The target was an Hpt domain-containing protein from Candidatus Thiosymbion oneisti.

Target sequence: MEEKRVNTESIATDLPAWDEAAALEIAGDNLDLARELVQMLVRGLPQDLSDLRRCFQASDWPLLTATAHRMRGATSYCGVPALDAHLKALEDSAKAGDRERVDAELAQVVREAERLTRTMTPTE

Starting nanobody (VHH), numbered sequentially rather than by an antibody scheme: EVQLVESGGGLVQTGDSLRLSCAASGSTFEILIMAWFRQAPGKQRELVARVSNSGNINYADFAKVRFTISRDTAKQTVYLQMSSLRPEDTAVYYCAVLADFREYWGQGTQVTVSS

This is the structural model for those sequences.
């Protein structure tokens, strides 16, 4: 049960980067709109991540909390459960002022933002 | 911060045409979607049409043939051209926008179609 099993406490490990069914429900079964919304989110992620890193470097937990919360407002239109889950954990960690947890969850947010970007970028 | 002003409603006869417009102001963010909804007396609010920033359009089934949505990006204005109006189109028509992933709603404009 040890090193070969993923613990259910690792909530983002099994979540998809983009949940098309959820995104379609939000977009009224219009796939082109669903894709446009998540693409708009993805285009904003580099600036959002830069803002989060800046808040972390300044130890500005209130601003980091507000930034994560704003990003979750956007993720709610896009069907992005993995990124949303780690943004929630980041927001909660910043509210608690727990620098080590904030650092860890910020790393996870970065990983999931990169995975979402790859998922929504055509490959050749 | 985003303010929406609908206009163009009124009382018309069956078969008439009517053009609604909605001007958005006060947004410092790109408006992602502009839309029209309607609510008839005793009914739930329902989508009529929406248009995204890239020009993707959805129409409700009842609107596909008789109504046309369009957007003037320079004026931040959305239009609804309604043709062959019927009494069942009588409703308050609401403008809605999605800006910075936040929803904004107008006060609504009444459209009344007499037989």

All structures and binding outcomes described here were computed; none was measured.

## Variant 1: Leu32Ile + Glu103Gln

Leu32Ile + Glu103Gln was predicted to weaken binding greatly. In the starting nanobody, Leu32 in CDR1 lay against target Met40, while Glu103 in CDR3 packed against and hydrogen-bonded to target Tyr77. The variant could not be placed reliably on the target, and this result alone did not show which substitution was responsible. Neither was kept.

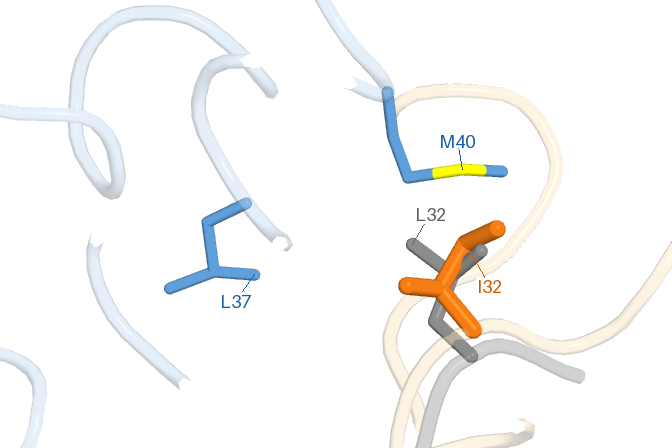
Leu32Ile is shown near target Leu37 and Met40, with the old side chain gray, the new one orange and target residues blue. Throughout, dashed lines are the polar contacts of just the one model drawn; the text goes by what most predictions agree on, which may be fewer bonds.

## Variant 2: Leu32Ile

Leu32Ile alone gave a better predicted binder and became the parent sequence. Isoleucine contacted target Met40 as leucine had, so the gain may reflect a better fit of its differently branched side chain. By comparison, Glu103Gln was the likely cause of the loss in variant 1, perhaps because a carboxylate accepts a stronger hydrogen bond from target Tyr77 than an amide does.

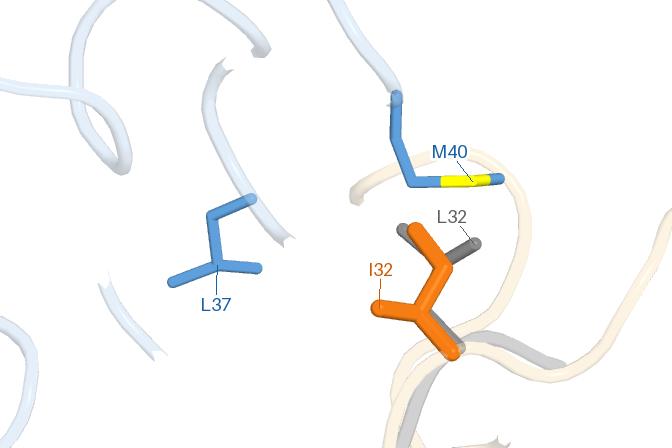
Leu32Ile is shown beside target Leu37 and Met40.

## Variant 3: Phe101Val

With Phe101Val, the modelled interface deteriorated sharply, and the parent sequence was retained. The ring of Phe101 in CDR3 had nestled among target Leu37, Met40, Leu41, Ala74, Tyr77 and Cys78, a largely hydrophobic patch formed by helices. No dependable binding mode emerged with valine, which was probably too small to fill this site.

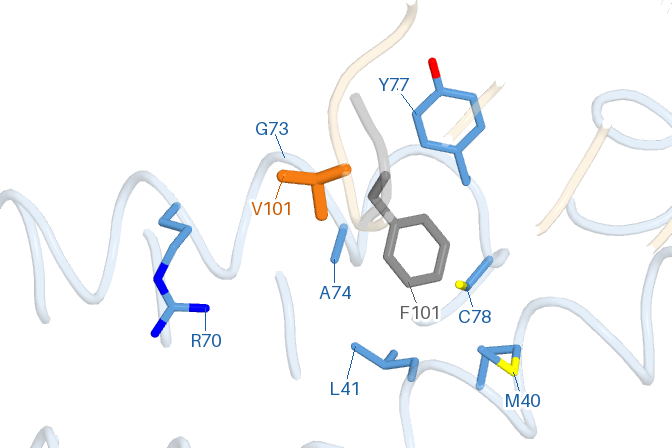
Phe101Val is overlaid on the earlier pose, with target Met40, Leu41, Ala74, Tyr77 and Cys78.

## Variant 4: Asn53Leu

Asn53Leu was predicted to improve binding and was carried forward. This CDR2 position hydrogen-bonded to target Glu36 through its main chain both before and after the substitution. Elsewhere, binder Asn58 gained a hydrogen bond to the backbone of target Ala27, and binder Ile33 lost contact with target Leu33. Since leucine made no new contact, the benefit may have come from a small adjustment of the loop.

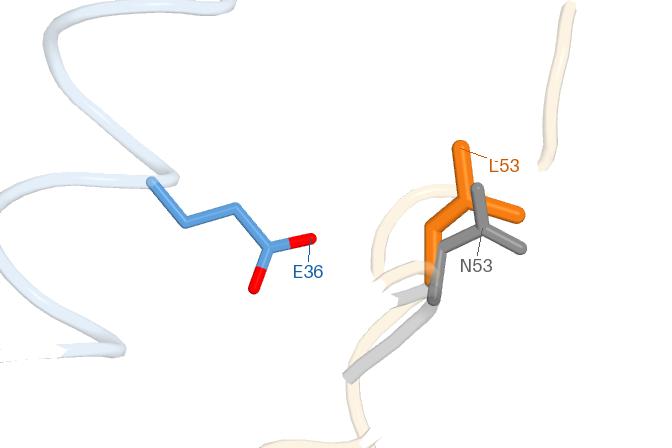
Asn53Leu is shown next to target Glu36.

## Variant 5: Ile32Met

Ile32Met left predicted binding essentially unchanged. Both side chains rested against target Met40, suggesting that the longer, more flexible methionine supplied an equivalent hydrophobic contact. The parent sequence kept Ile32.

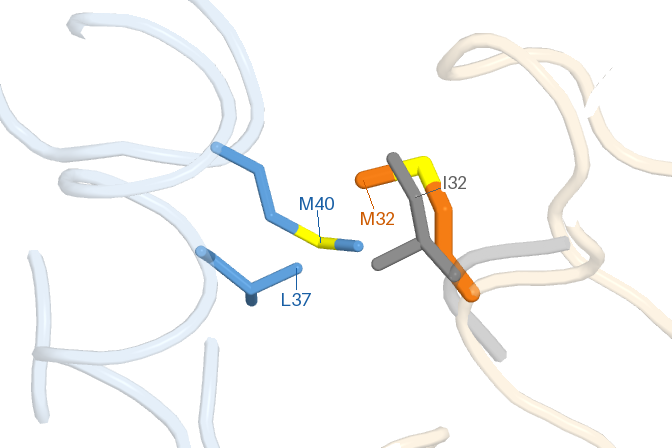
Ile32Met is drawn with target Leu37 and Met40.

## Variant 6: Ile32Val

Ile32Val produced a much poorer predicted binder and was discarded. Valine still touched target Met40, so the contacts alone did not explain the size of the loss. It is smaller than leucine, isoleucine and methionine, however, and may have packed too loosely there.

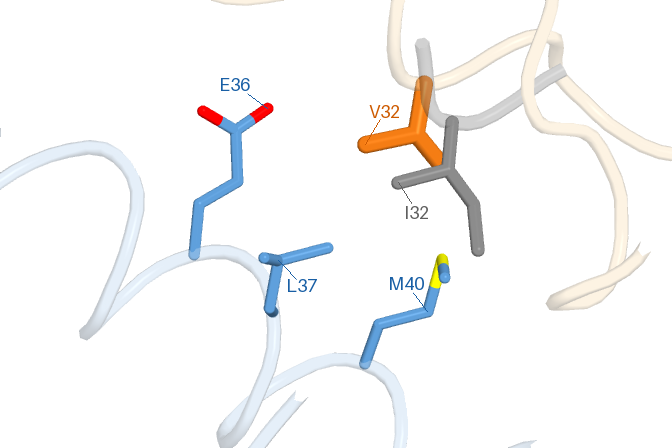
Ile32Val is shown near target Glu36, Leu37 and Met40.

## Variant 7: Leu98Trp

Leu98Trp was predicted to impair binding severely. Leu98 in CDR3 had leaned on target Tyr77, whereas the variant had no well-defined position on the target. The bulky indole may not have fitted beside a tyrosine already contacted by binder Phe101 and Glu103. Leucine was retained.

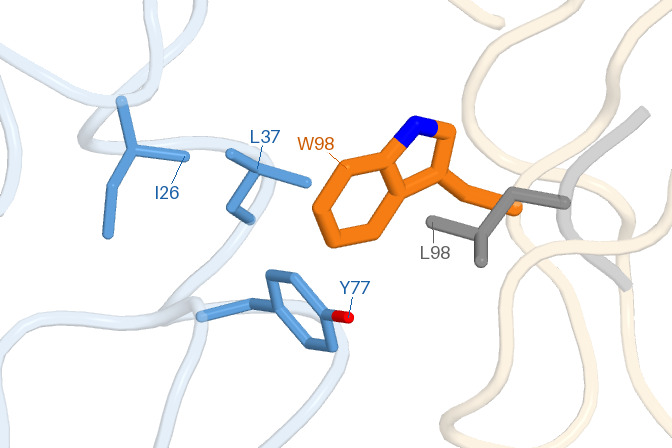
Leu98Trp appears with target Ile26, Leu37 and Tyr77.

## Variant 8: Phe101Tyr

Phe101Tyr was predicted to weaken binding and was not adopted. Tyrosine preserved the packing against target Ala74, Tyr77 and Cys78 and formed hydrogen bonds to the backbone of Leu37 and Leu41, but gave up the packing against Met40 and Leu41. Binder Asn58 also lost its bonds to the backbone of target Ala27 and Gly28. The new bonds apparently did not offset these losses and the cost of placing a hydroxyl in a nonpolar site.

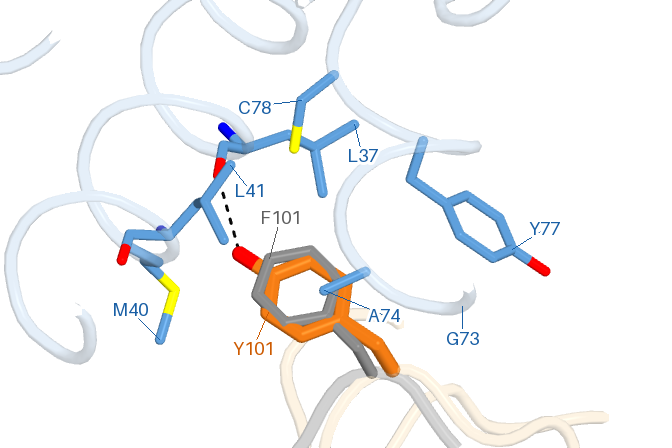
Phe101Tyr is shown among target Leu37, Met40, Leu41, Ala74, Tyr77 and Cys78.

## Variant 9: Ser54Asp

After Ser54Asp, the modelled interface was about as favorable as before, and the parent sequence stayed the same. Ser54 in CDR2 had bonded to target Glu36 through both its backbone and its hydroxyl. Aspartate kept the backbone bond and packed against Glu36, bringing two negative charges close together. That this was tolerated suggests that the main chain mattered more here than the hydroxyl.

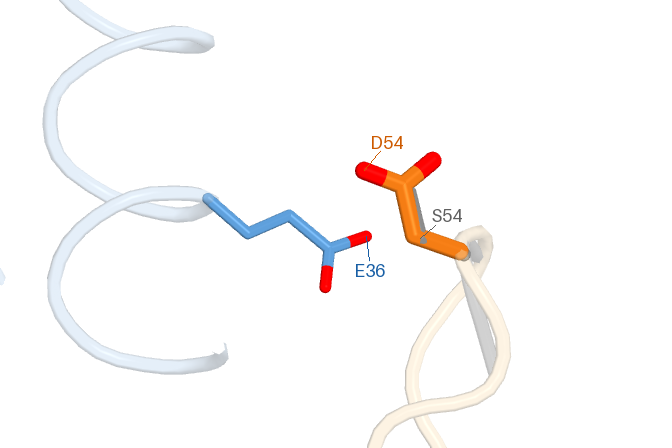
Ser54Asp is drawn beside target Glu36.

## Variant 10: Ser52Tyr + Ser54Arg

Ser52Tyr + Ser54Arg yielded a far poorer predicted binder and was dropped. Both CDR2 serines had hydrogen-bonded to target Glu36. Although arginine can pair with glutamate, no reliable complex was obtained. Crowding by one or both larger side chains was plausible, but their effects could not be separated.

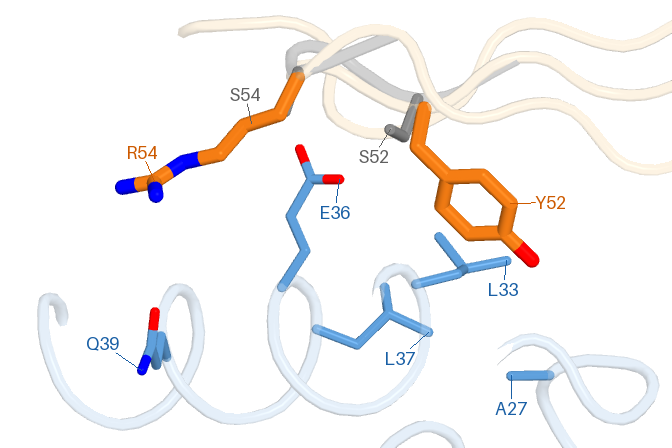
Ser52Tyr + Ser54Arg is superimposed on the earlier pose, with target Ala27, Leu33, Glu36, Leu37 and Gln39.

## Variant 11: Arg50Tyr + Leu53Pro

Arg50Tyr + Leu53Pro caused the modelled interface to deteriorate greatly, leaving the binding mode uncertain. In CDR2, Arg50 had hydrogen-bonded to the backbone of target Ile26 and Ala27, and the main chain of Leu53 to target Glu36. Tyrosine lacks arginine's multiple donors, and proline has no backbone amide hydrogen, so either could have disrupted these bonds. Neither was retained.

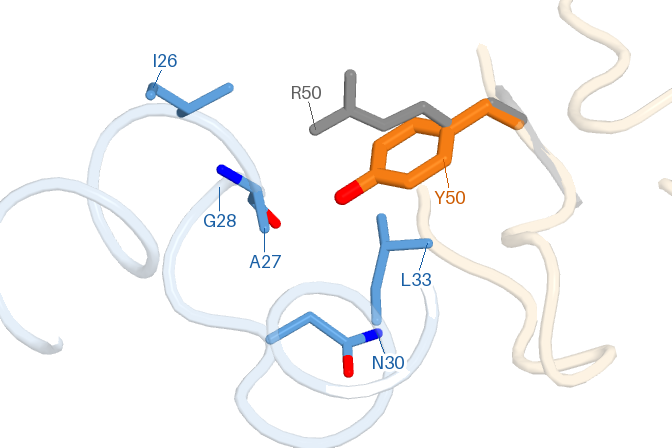
Arg50Tyr is overlaid on the earlier pose, near target Ile26, Ala27, Gly28, Asn30 and Leu33.

## Variant 12: Asn58Asp

Asn58Asp had no appreciable effect on predicted binding and was not carried forward. This CDR2 residue kept its hydrogen bond to target Asn30 and now also packed against it. It lost the bonds to the backbone of target Ala27 and Gly28, consistent with removal of the amide donor. Those bonds were presumably dispensable or compensated for.

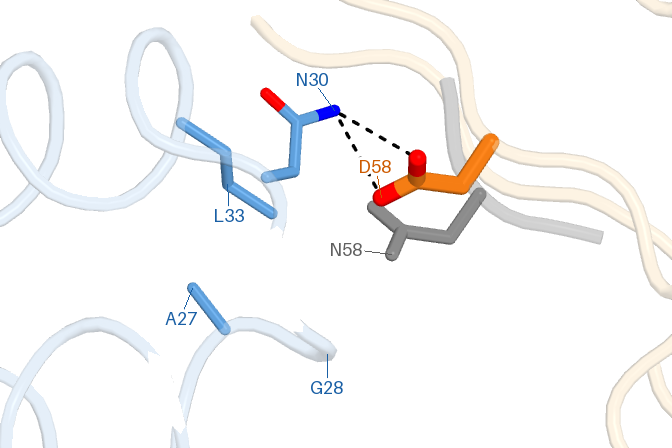
Asn58Asp is shown with target Ala27, Gly28, Asn30 and Leu33.

## Variant 13: Leu53Tyr

Leu53Tyr was predicted to impair binding, so leucine stayed. The main-chain hydrogen bond to target Glu36 gave way to a marginal contact. Binder Asn56 lost its packing against target Leu33, and binder Ile57 and Asn58 lost hydrogen bonds to target Asn30 and Ala27, respectively. Although binder Ile33 regained contact with target Leu33, the pattern suggested that the aromatic ring had displaced CDR2.

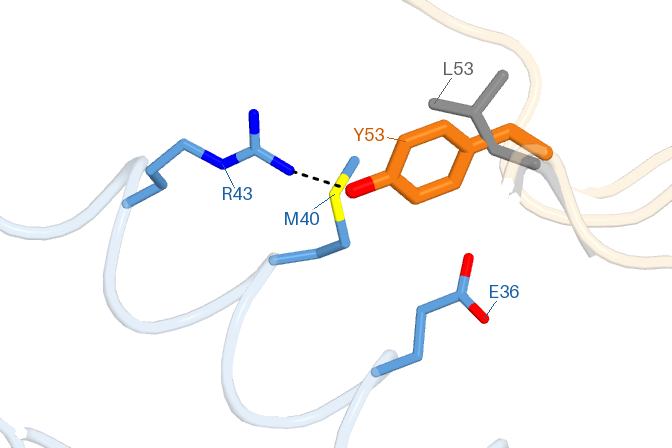
Leu53Tyr appears near target Glu36, Met40 and Arg43.

## Variant 14: Asn56Ser

Asn56Ser gave a comparable predicted binder, leaving the parent sequence in place. Asn56 in CDR2 had contacted target Asp32 and Leu33 and hydrogen-bonded to Glu36; the shorter serine bonded to target Asn30 instead. Binder Ile57 lost its backbone bond to Asn30, while binder Ile33 gained contact with target Leu33. These exchanges appeared to balance.

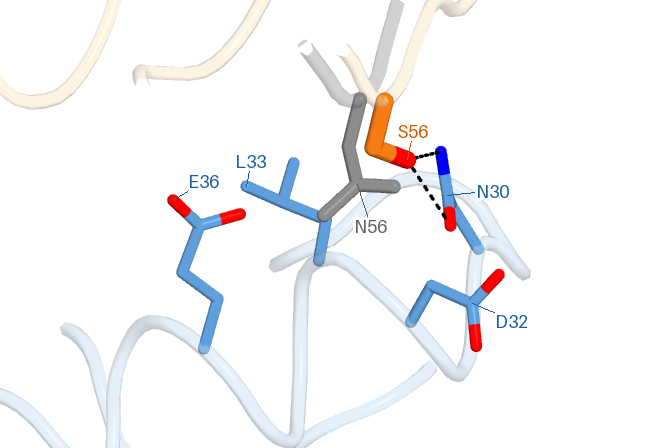
Asn56Ser is drawn with target Asn30, Asp32, Leu33 and Glu36.

## Variant 15: Ser54Leu + Phe101Trp

Ser54Leu + Phe101Trp was predicted to strengthen binding, and both substitutions entered the parent sequence. Leu54 kept the backbone bond to target Glu36 and replaced the hydroxyl's bond with packing. Trp101 maintained the contacts with target Met40, Leu41, Ala74, Tyr77 and Cys78 and also reached Leu37, which Phe101 no longer packed against in the parent sequence. The larger ring may have filled the site more fully without tyrosine's hydroxyl, but neither substitution was tested alone, so the gain could not be assigned to either.

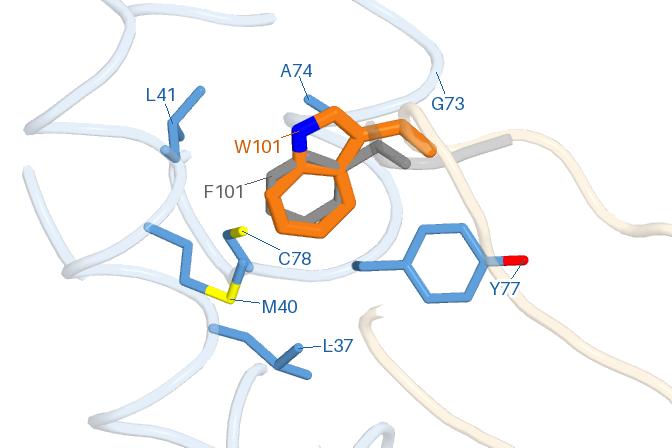
Phe101Trp is shown among target Leu37, Met40, Leu41, Ala74, Tyr77 and Cys78.

## Variant 16: Ser52Leu

Ser52Leu was predicted to weaken binding drastically and was rejected. It removed the hydroxyl that bonded to target Glu36, and the nanobody could no longer be positioned with confidence. The lost bond, the added bulk or both probably contributed, and Ser52Tyr may have acted similarly in variant 10.

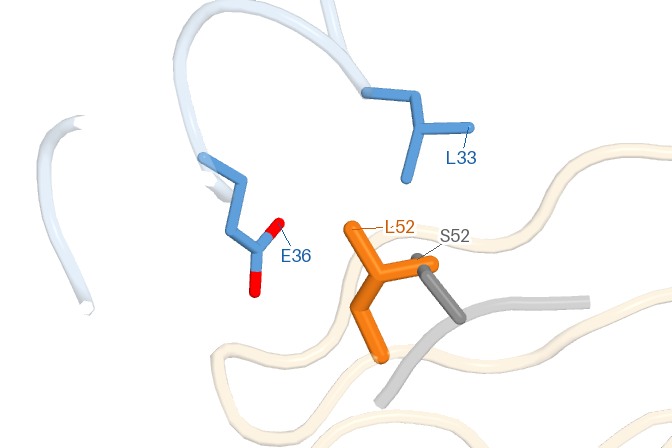
Ser52Leu is shown beside target Leu33 and Glu36.

## Final design and target preferences

The best design carried Leu32Ile + Asn53Leu + Ser54Leu + Phe101Trp. It was a far better predicted binder than the starting nanobody, with a confidently modelled interface.

Final sequence: EVQLVESGGGLVQTGDSLRLSCAASGSTFEIIIMAWFRQAPGKQRELVARVSLLGNINYADFAKVRFTISRDTAKQTVYLQMSSLRPEDTAVYYCAVLADWREYWGQGTQVTVSS

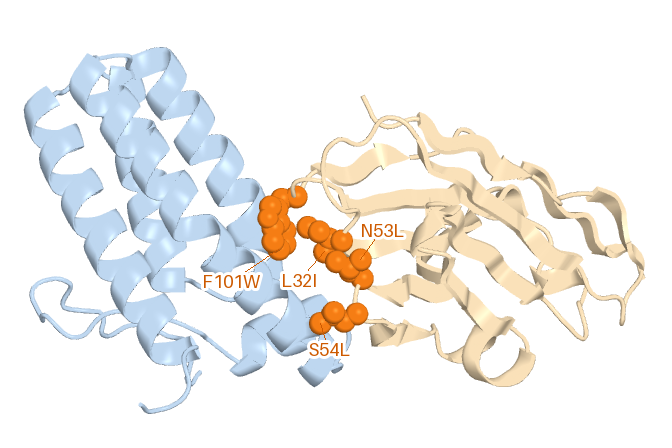
The final complex is shown with the target pale blue, the binder pale orange and side chains that differ from the start as orange spheres.

The predictions favor a large, mostly nonpolar aromatic residue at binder position 101, set against target Leu37, Met40, Leu41, Ala74, Tyr77 and Cys78: tryptophan or phenylalanine rather than valine or tyrosine. Around it, they favor isoleucine or methionine at position 32 against target Met40, and leucine at 98 and probably glutamate at 103 against target Tyr77. Valine at 32 and tryptophan at 98 are strongly disfavored.

In CDR2, they favor holding target Glu36 with a small hydrogen-bonding serine at 52 and the backbones of 53 and 54. Leucine suits position 53 better than asparagine or tyrosine, while 54, 56 and 58 tolerate some change. Binder Arg50 bonds to the backbone of target Ile26 and Ala27, though its contribution was not isolated. The predictions argue against bulk at 52 and against substitutions that pull this loop's backbone away from Glu36.